# Recognizing a mixed polar and nonpolar surface on a lipoprotein

The target is a lipoprotein whose binding site interleaves charged side chains with hydrocarbon, across several strands and their neighboring loops. A binder, here a 65-residue miniprotein, must cover the nonpolar patches while compensating the polar groups for the water they lose. All structures and outcomes that follow are computed, and none is measured.

Target sequence: MKKVAILSALLALTGCAQIDNYNEVVKHPAPAELVGYWQSAGPQSKLVSPEAIASLVVTPAGDTLDCRQWQRVIALPGKLTLRGDDFYNVTQKVEVYSVERDGALLEYAGMMLKRVDRPTAECAEVLAKSPLPTPLP

Starting binder: GEERELSEEEFEKYSSIFEEAYEKSKNGQAYSLEGEASIAYSFVVDIVEEKNISLKEAFREYLRQ

This is the structural model for those sequences.
């Protein structure tokens, strides 16, 4: 009891607080409900152009692509990782965002994304030039 | 696209939020931004790193686009 509880708490905190090297992130296979192409729906706010699109690609092996586009494409490969019962995407810039299904939508970084059949043309071009280690079919 | 006109108060609020998130991200610390602030943040940080300018300057440039 006392030994295991302390170790478990430290592991959870250590996983988030001590990620300072992307190569040390342990990639976790993605549950089927997280796998796919996910894309933001429509215009958002004054802060974000109505033409901006936020996308997340999640492969079965837990490889990810955070692909955001507006006047340019910002694509960050990442790894899905599990801490306790919660999944996170850790990008190559060591940015950590929660990932969770919410009905038909995916809650990612506090945004609600819908499942789509394919990435945007711009994000697809990124994937073609720099394929993820484990591709989506 | 269209110009984004934030009040001075809104600009300073988001600037503080983005600066804190950027510092935490560089240190590998988990940080969650709300909704579309996460999107704006990613473009602002990209400008910071591409042009090597302050976050506030990058945020102003982002809002002009």
């Amino acid at each position: 009891m006392k030994k295991v509880a302390i170790l478990s708490a430290l592991l959870a905190l250590t996983g988030c607080a001590q990620i300072d090297n992307y190569n040390e992130v342990v990639k976790h296979p993605a549950p089927a409900e997280l796998v796919g192409y996910w894309q933001s729906a429509g215009p958002q706010s004054k802060l974000v152009s109505p033409e901006a699109i936020a996308s997340l690609v999640v492969t079965p092996a837990g490889d990810t692509l955070d692909c955001r586009q507006w006047q340019r494409v910002i694509a960050l490969p990442g790894k899905l990782t599990l801490r306790g019962d919660d999944f996170y995407n850790v990008t190559q810039k060591v940015e950590v965002y929660s990932v969770e299904r919410d009905g038909a939508l995916l809650e990612y970084a506090g945004m609600m994304l819908k499942r789509v059949d394919r990435p945007t043309a711009e994000c697809a071009e990124v994937l073609a030039k720099s394929p993820l280690p484990t591709p989506l079919p | 696209g269209e110009e984004r006109e934030l009040s001075e108060e809104e600009f300073e609020k988001y600037s503080s939020i983005f600066e804190e998130a950027y510092e935490k991200s560089k240190n590998g610390q988990a940080y969650s931004l709300e909704g579309e602030a996460s999107i704006a943040y990613s473009f602002v940080v990209d400008i910071v790193e591409e042009k090597n300018i302050s976050l506030k300057e990058a945020f102003r440039e982002y809002l002009r686009q």

The binder's second helix lies across the site. Its Ile39 rests on target Val48, Ala54 and Met111, its Phe43 lies against target Arg68, Gln69, Trp70 and Ile74, and its Asp46 and Glu50 pair with target Arg72. Each variant makes one change to the best design so far, and only improvements are carried forward.

## The second helix and the binder's loops

In the modelled complex, the Y41F variant binds about as favorably as the starting design. Binder Tyr41, on the second helix, only grazes target Glu95, and phenylalanine makes no lasting contact. The hydroxyl appears dispensable, though tyrosine stays.

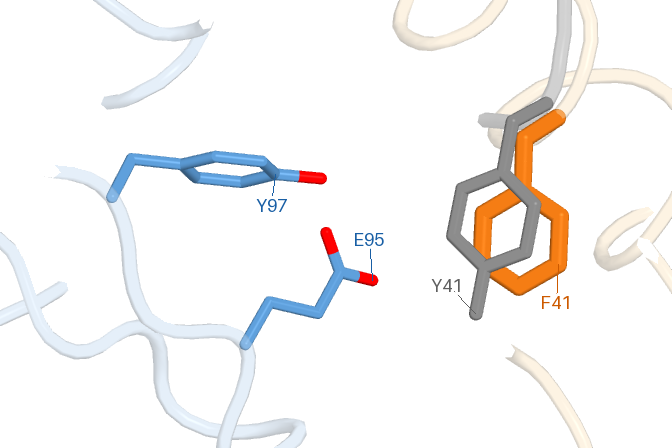
Y41F, with the old side chain in gray, the new in orange, and target Glu95 and Tyr97 in blue. The close-ups each come from a single predicted structure, whose polar contacts are dashed; some don't hold up in repeat predictions, and the text doesn't count them.

What D46E produces is tighter predicted binding, and the change is kept. Either acid at this second-helix position forms a salt bridge with target Arg72 and touches target Ile74. The extra methylene may ease the pairing geometry, but the contacts themselves do not explain the gain.

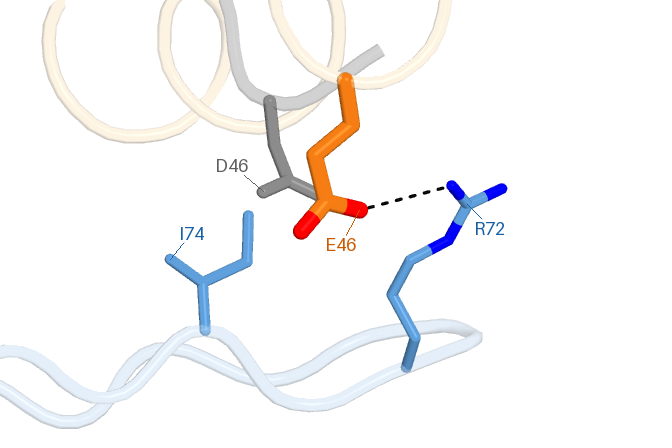
D46E beside target Arg72 and Ile74.

Computed affinity after L33I stands roughly level with that of the best design so far. Both isomers merely brush target Tyr97 and Ala109 from the loop between the first two helices, so the position of the branch seems unimportant.

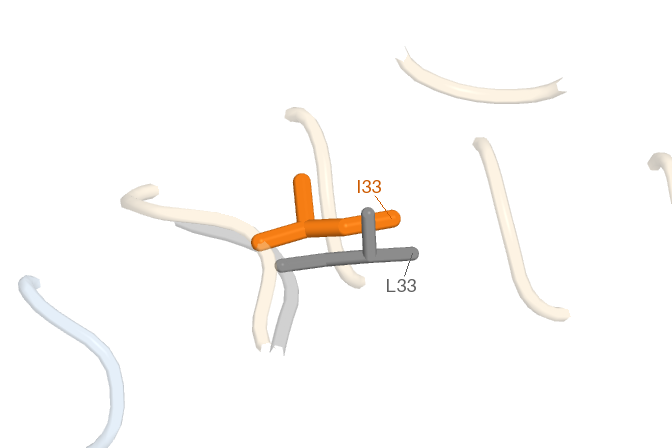
L33I, with no target residue near enough to draw.

With F43M on the binder, predicted binding goes down. Methionine reaches the ring's target partners, Gln69, Trp70, Arg72 and Ile74, as well as Arg68, but a flexible thioether probably fills this surface less well than a flat ring. Binder Glu46 also loses its salt bridge, and binder Tyr31 its backbone hydrogen bond to target Val96.

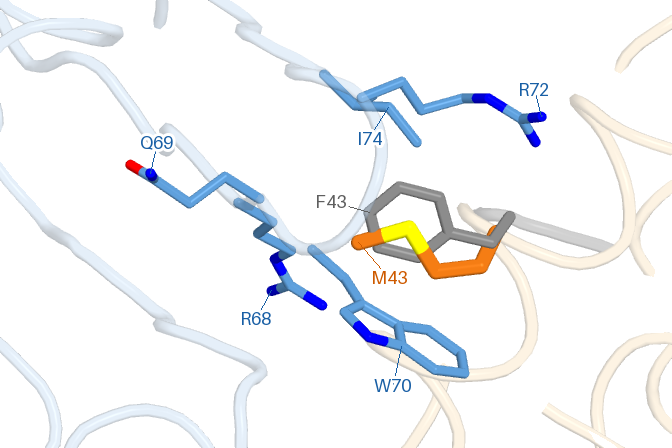
F43M among target Arg68, Gln69, Trp70, Arg72 and Ile74.

Set against the best design so far, the A30P variant ranks lower for predicted binding. Binder Ala30, in the connecting loop, lightly touches target Ile19, Val94 and Val96. Proline presses on Val96, while binder Ser32 loses its hydrogen bond to that residue's backbone. The ring may restrict the loop unfavorably.

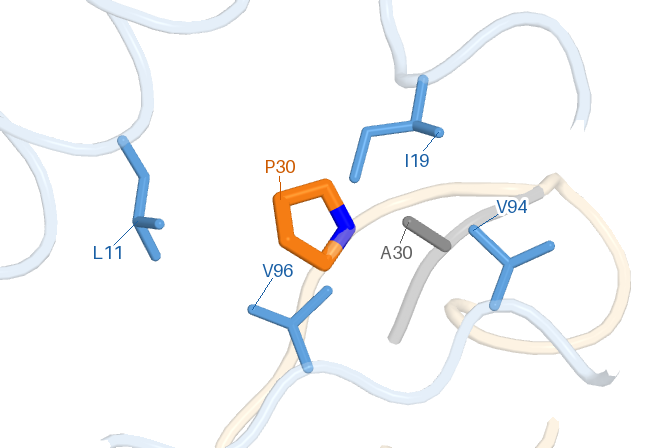
A30P near target Leu11, Ile19, Val94 and Val96.

The E5Q variant shows reduced binding in the prediction. Near the binder's amino terminus, both side chains make only glancing contact with target Lys46. Removing the negative charge could weaken a longer-range attraction, but no altered contact accounts for the result.

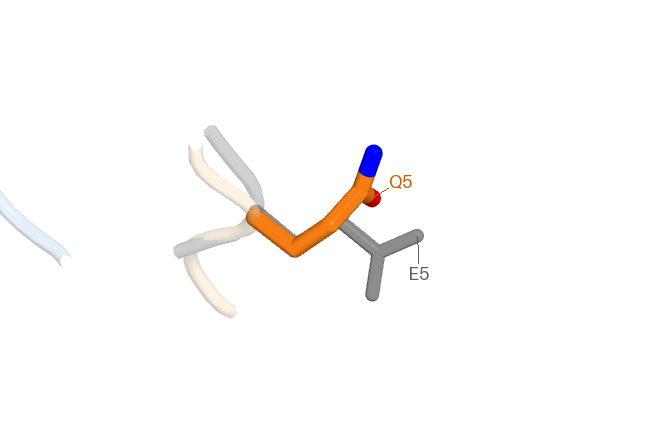
E5Q, with no target residue within drawing distance.

Modelled with the target, the E34F variant binds less favorably than the best design so far. At this loop position the ring, like the acid, only skims target Ala109, and binder Glu36 loses its hydrogen bond to target Ser45. The added hydrocarbon apparently finds nowhere to bury itself.

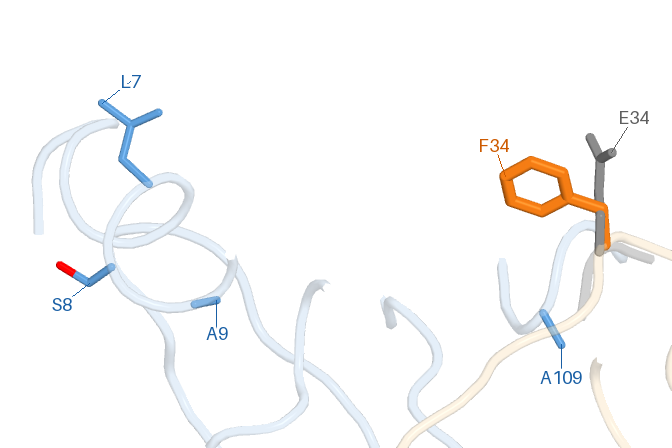
E34F near target Leu7, Ser8, Ala9 and Ala109.

## Around the target's basic side chains

S25R yields tighter predicted binding and is carried forward. Binder Ser25, on the first helix, has no persistent partner, whereas arginine reaches target Lys93 and lies against it. Elsewhere, binder Glu36 gains contact with target Leu47, and binder Ser38 trades packing against target Tyr97 for a hydrogen bond. These gains may outweigh the cost of bringing like charges together.

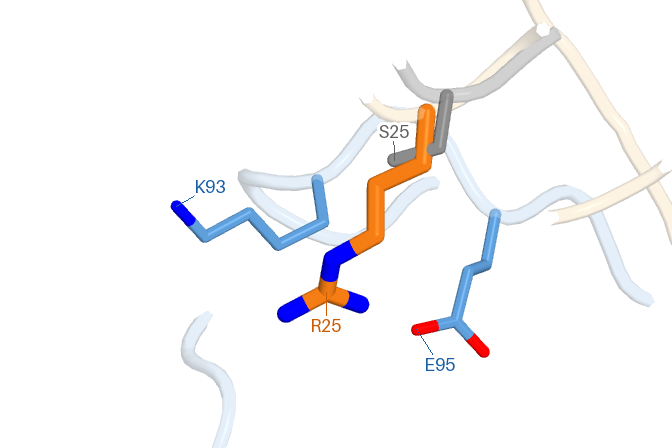
S25R beside target Lys93 and Glu95.

Expected affinity after F43Y falls below that of the best design so far. Tyrosine retains most of the ring's packing and hydrogen-bonds to the backbone of target Gln69 and Trp70. However, it loses contact with target Arg68, and binder Ser38 lets go of target Tyr97. The new bonds may not repay the cost of desolvating and accommodating the hydroxyl.

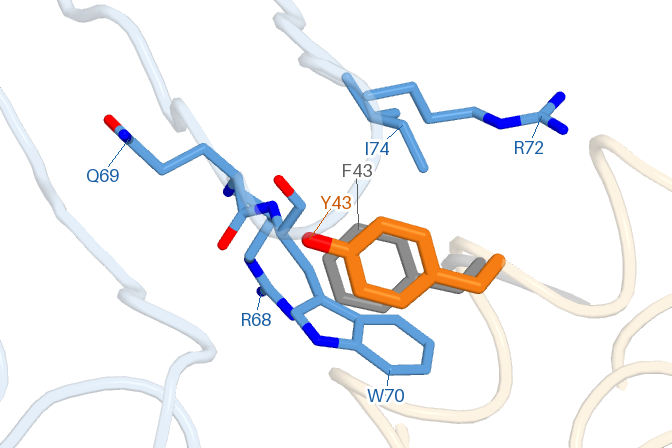
F43Y among target Arg68, Gln69, Trp70, Arg72 and Ile74.

S42Y on the binder takes computed binding down. From the second helix, Ser42 hydrogen-bonds to target Arg68. Tyrosine instead bonds to target Asp66 and Glu95 and spreads over Arg68, Ile74 and Leu76, while the bond from binder Ser38 to target Tyr97 disappears. Despite its wider contact, the ring probably crowds a polar network that serine fits.

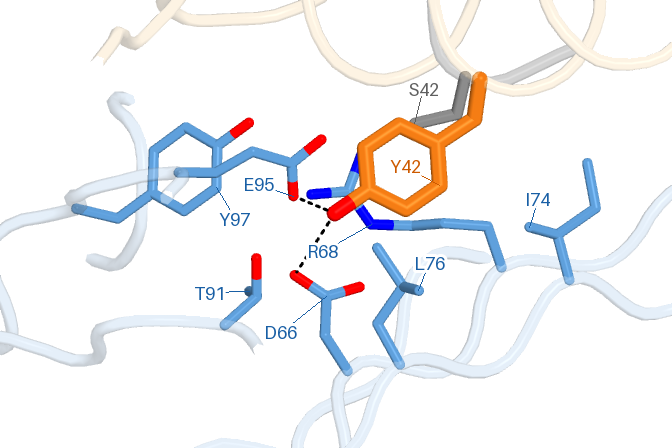
S42Y amid target Asp66, Arg68, Ile74, Leu76, Glu95 and Tyr97.

Compared with the best design so far, the E46D variant ranks about equally for predicted binding, so glutamate stays. With Arg25 present, binder Glu46 touches target Arg72 and Ile74 without a salt bridge. Aspartate restores the bridge to no evident benefit, and glutamate's earlier advantage seems to depend on context.

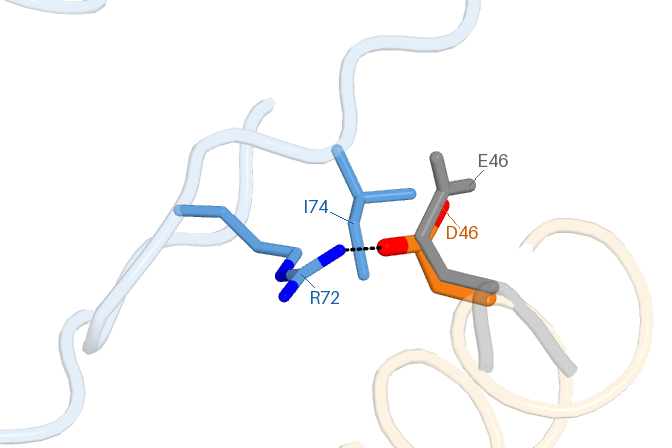
E46D beside target Arg72 and Ile74.

## The connecting loop and the start of the second helix

The S32L variant shows sharply reduced binding in the prediction. Binder Ser32 sits lightly against target Val96 and Tyr97, and leucine settles onto Val96. Farther along, binder Glu36 loses its hold on target Ser45 and Leu47, and binder Ser38 its hydrogen bond to Tyr97. Bulk in the loop plausibly displaces the segment that follows.

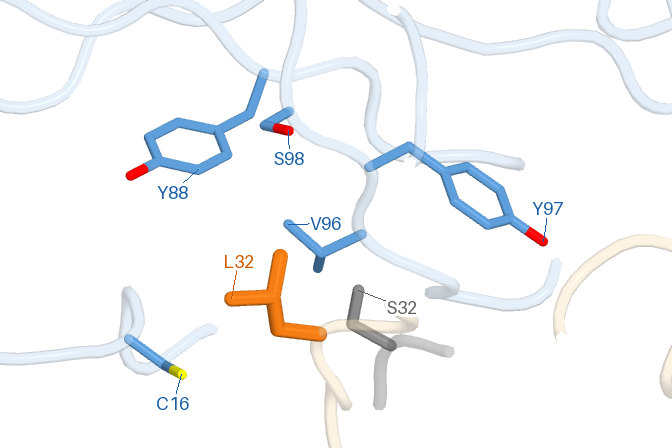
S32L near target Cys16, Tyr88, Val96, Tyr97 and Ser98.

In the computed complex, the E36N variant binds about as well as the best design so far. At the start of the second helix, asparagine preserves glutamate's hydrogen bond to target Ser45 and contact with Leu47, and also touches target Pro43 and Val48. The charge seems unnecessary here.

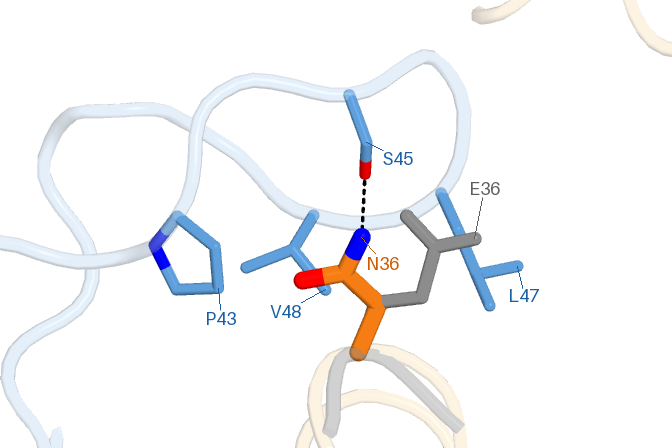
E36N among target Pro43, Ser45, Leu47 and Val48.

What A30V produces is far weaker predicted binding. Binder Ala30 lies just within reach of target Asp20, Val94 and Val96. The variant cannot be placed reliably on the target, so its contacts are unknown, and a lack of room for the branched side chain is only a conjecture.

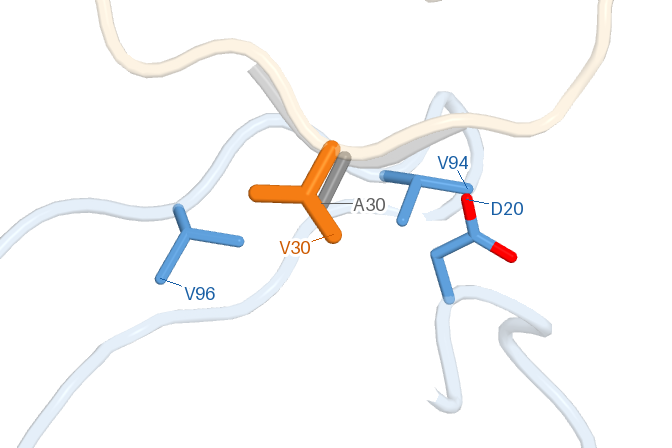
A30V laid onto the earlier design's pose, near target Asp20, Val94 and Val96.

Modelled affinity after G28W stands far below that of the best design so far. Binder Gly28 grazes target Asp20 and Val94, whereas tryptophan meets target Thr81, Arg83, Val90 and Val96 in a shifted pose. Binder Glu49 gains a salt bridge with target Lys93, but binder Arg25 leaves that lysine and binder Tyr31 loses its backbone bond to target Val94. The loop apparently cannot house an indole and stay seated.

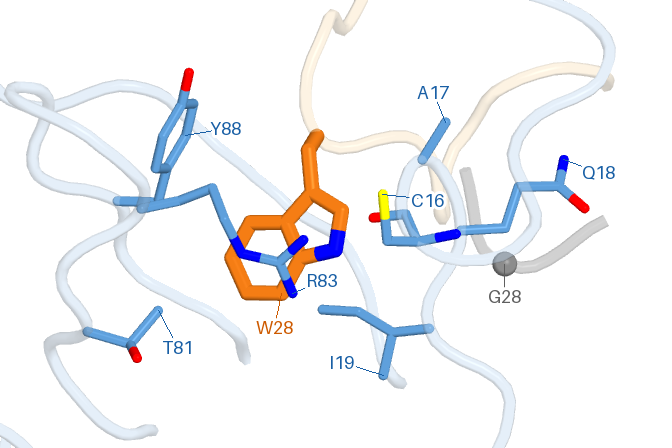
G28W with the old binder laid onto the new pose, near target Cys16, Ile19, Thr81, Arg83 and Tyr88.

## Polar contacts along the helix and loop

With E46S on the binder, predicted binding goes up, and the change is kept. Glutamate rests against target Arg72 and Ile74, while serine hydrogen-bonds to the arginine and still touches the isoleucine. A short, neutral side chain may engage Arg72 at a lower desolvation cost than either acid, with binder Glu50 supplying the countercharge.

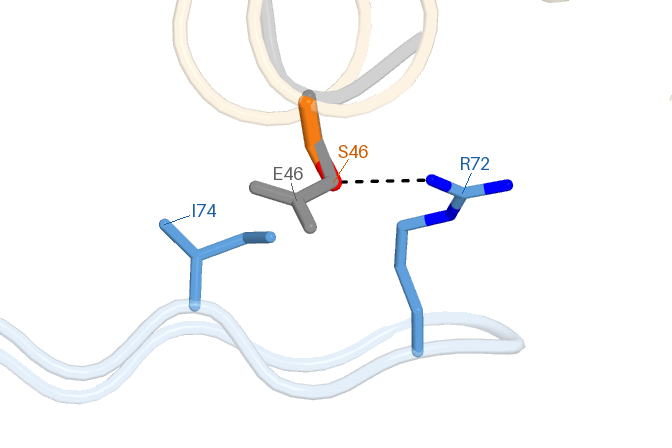
E46S beside target Arg72 and Ile74.

Judged against the best design so far, the S38L variant ranks about the same for computed binding. Binder Ser38, early in the second helix, hydrogen-bonds to target Arg68 and Tyr97. Leucine lies against the same residues, so packing seems to compensate for the lost bonds.

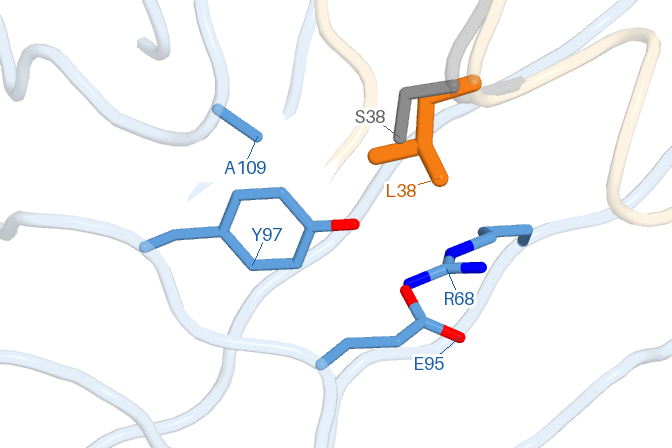
S38L among target Arg68, Glu95, Tyr97 and Ala109.

The E34S variant shows essentially unchanged binding in the prediction. Binder Glu34 now rests on target Ala109 and hydrogen-bonds to the backbone of target Gly110, while serine scarcely reaches either. These side-chain contacts appear to contribute little overall.

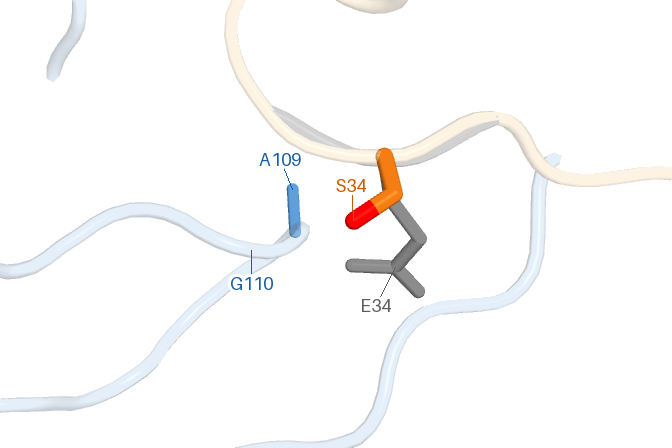
E34S beside target Ala109 and Gly110.

In the modelled complex, the Y31P variant binds far less favorably than the best design so far. Binder Tyr31 pairs its backbone with those of target Val94 and Val96, and both touches and hydrogen-bonds to target Glu95. Proline keeps only the packing against Glu95, and binder Ser32 and Ser38 lose interactions with target Tyr97. Its missing amide hydrogen and constrained backbone probably prevent strand pairing, though losing the phenol may also matter.

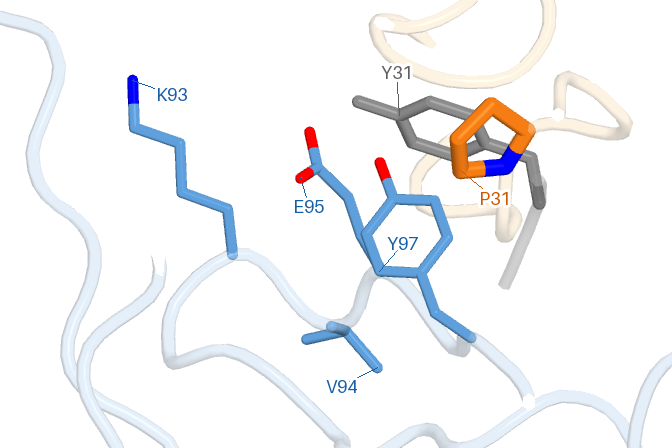
Y31P against target Lys93, Val94, Glu95 and Tyr97.

## The assembled interface

The best design overall carries S25R and D46S, the latter reached through glutamate. It is predicted to bind far better than the start, with a confidently modelled interface in which binder Arg25 also forms a salt bridge with target Glu95.

Final binder: GEERELSEEEFEKYSSIFEEAYEKRKNGQAYSLEGEASIAYSFVVSIVEEKNISLKEAFREYLRQ

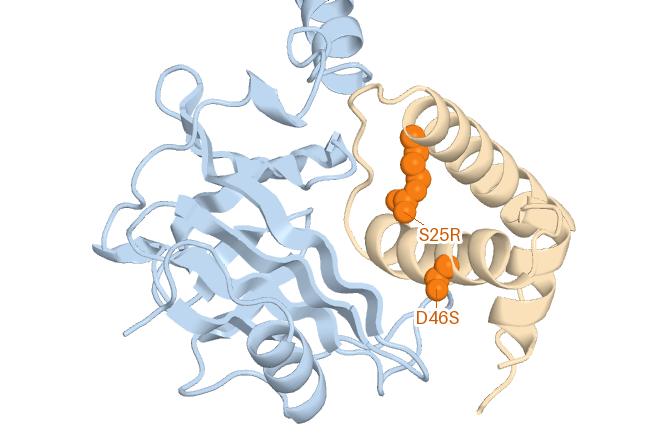
The final complex, with the target in pale blue, the binder in pale orange, and the S25R and D46S side chains as orange spheres.

## What the target asks of a binder

The predictions favor a helix with a nonpolar center and compact polar neighbors. At binder position 43, phenylalanine suits the surface around target Trp70 better than methionine or tyrosine. Binder Ile39 covers target Val48, Ala54 and Met111, while binder Tyr14, Ala40 and Phe59 surround target Leu47, although no variant tests these contacts.

Facing target Arg68 and Arg72, serine is favored at binder positions 42 and 46. Arginine is preferred to serine at position 25, within reach of target Lys93 and Glu95, and glutamate to glutamine at position 5. Binder positions 33, 36, 38 and 41 tolerate the changes tried, and position 34 accepts serine but not phenylalanine.

The largest predicted losses arise in the loop that pairs with the target strand from Val94 to Val96. Here the predictions favor small residues at binder positions 28, 30 and 32, and a backbone free to hydrogen-bond at 31. They argue against proline at 30 or 31, and against added bulk that gains local contact at the expense of neighboring hydrogen bonds.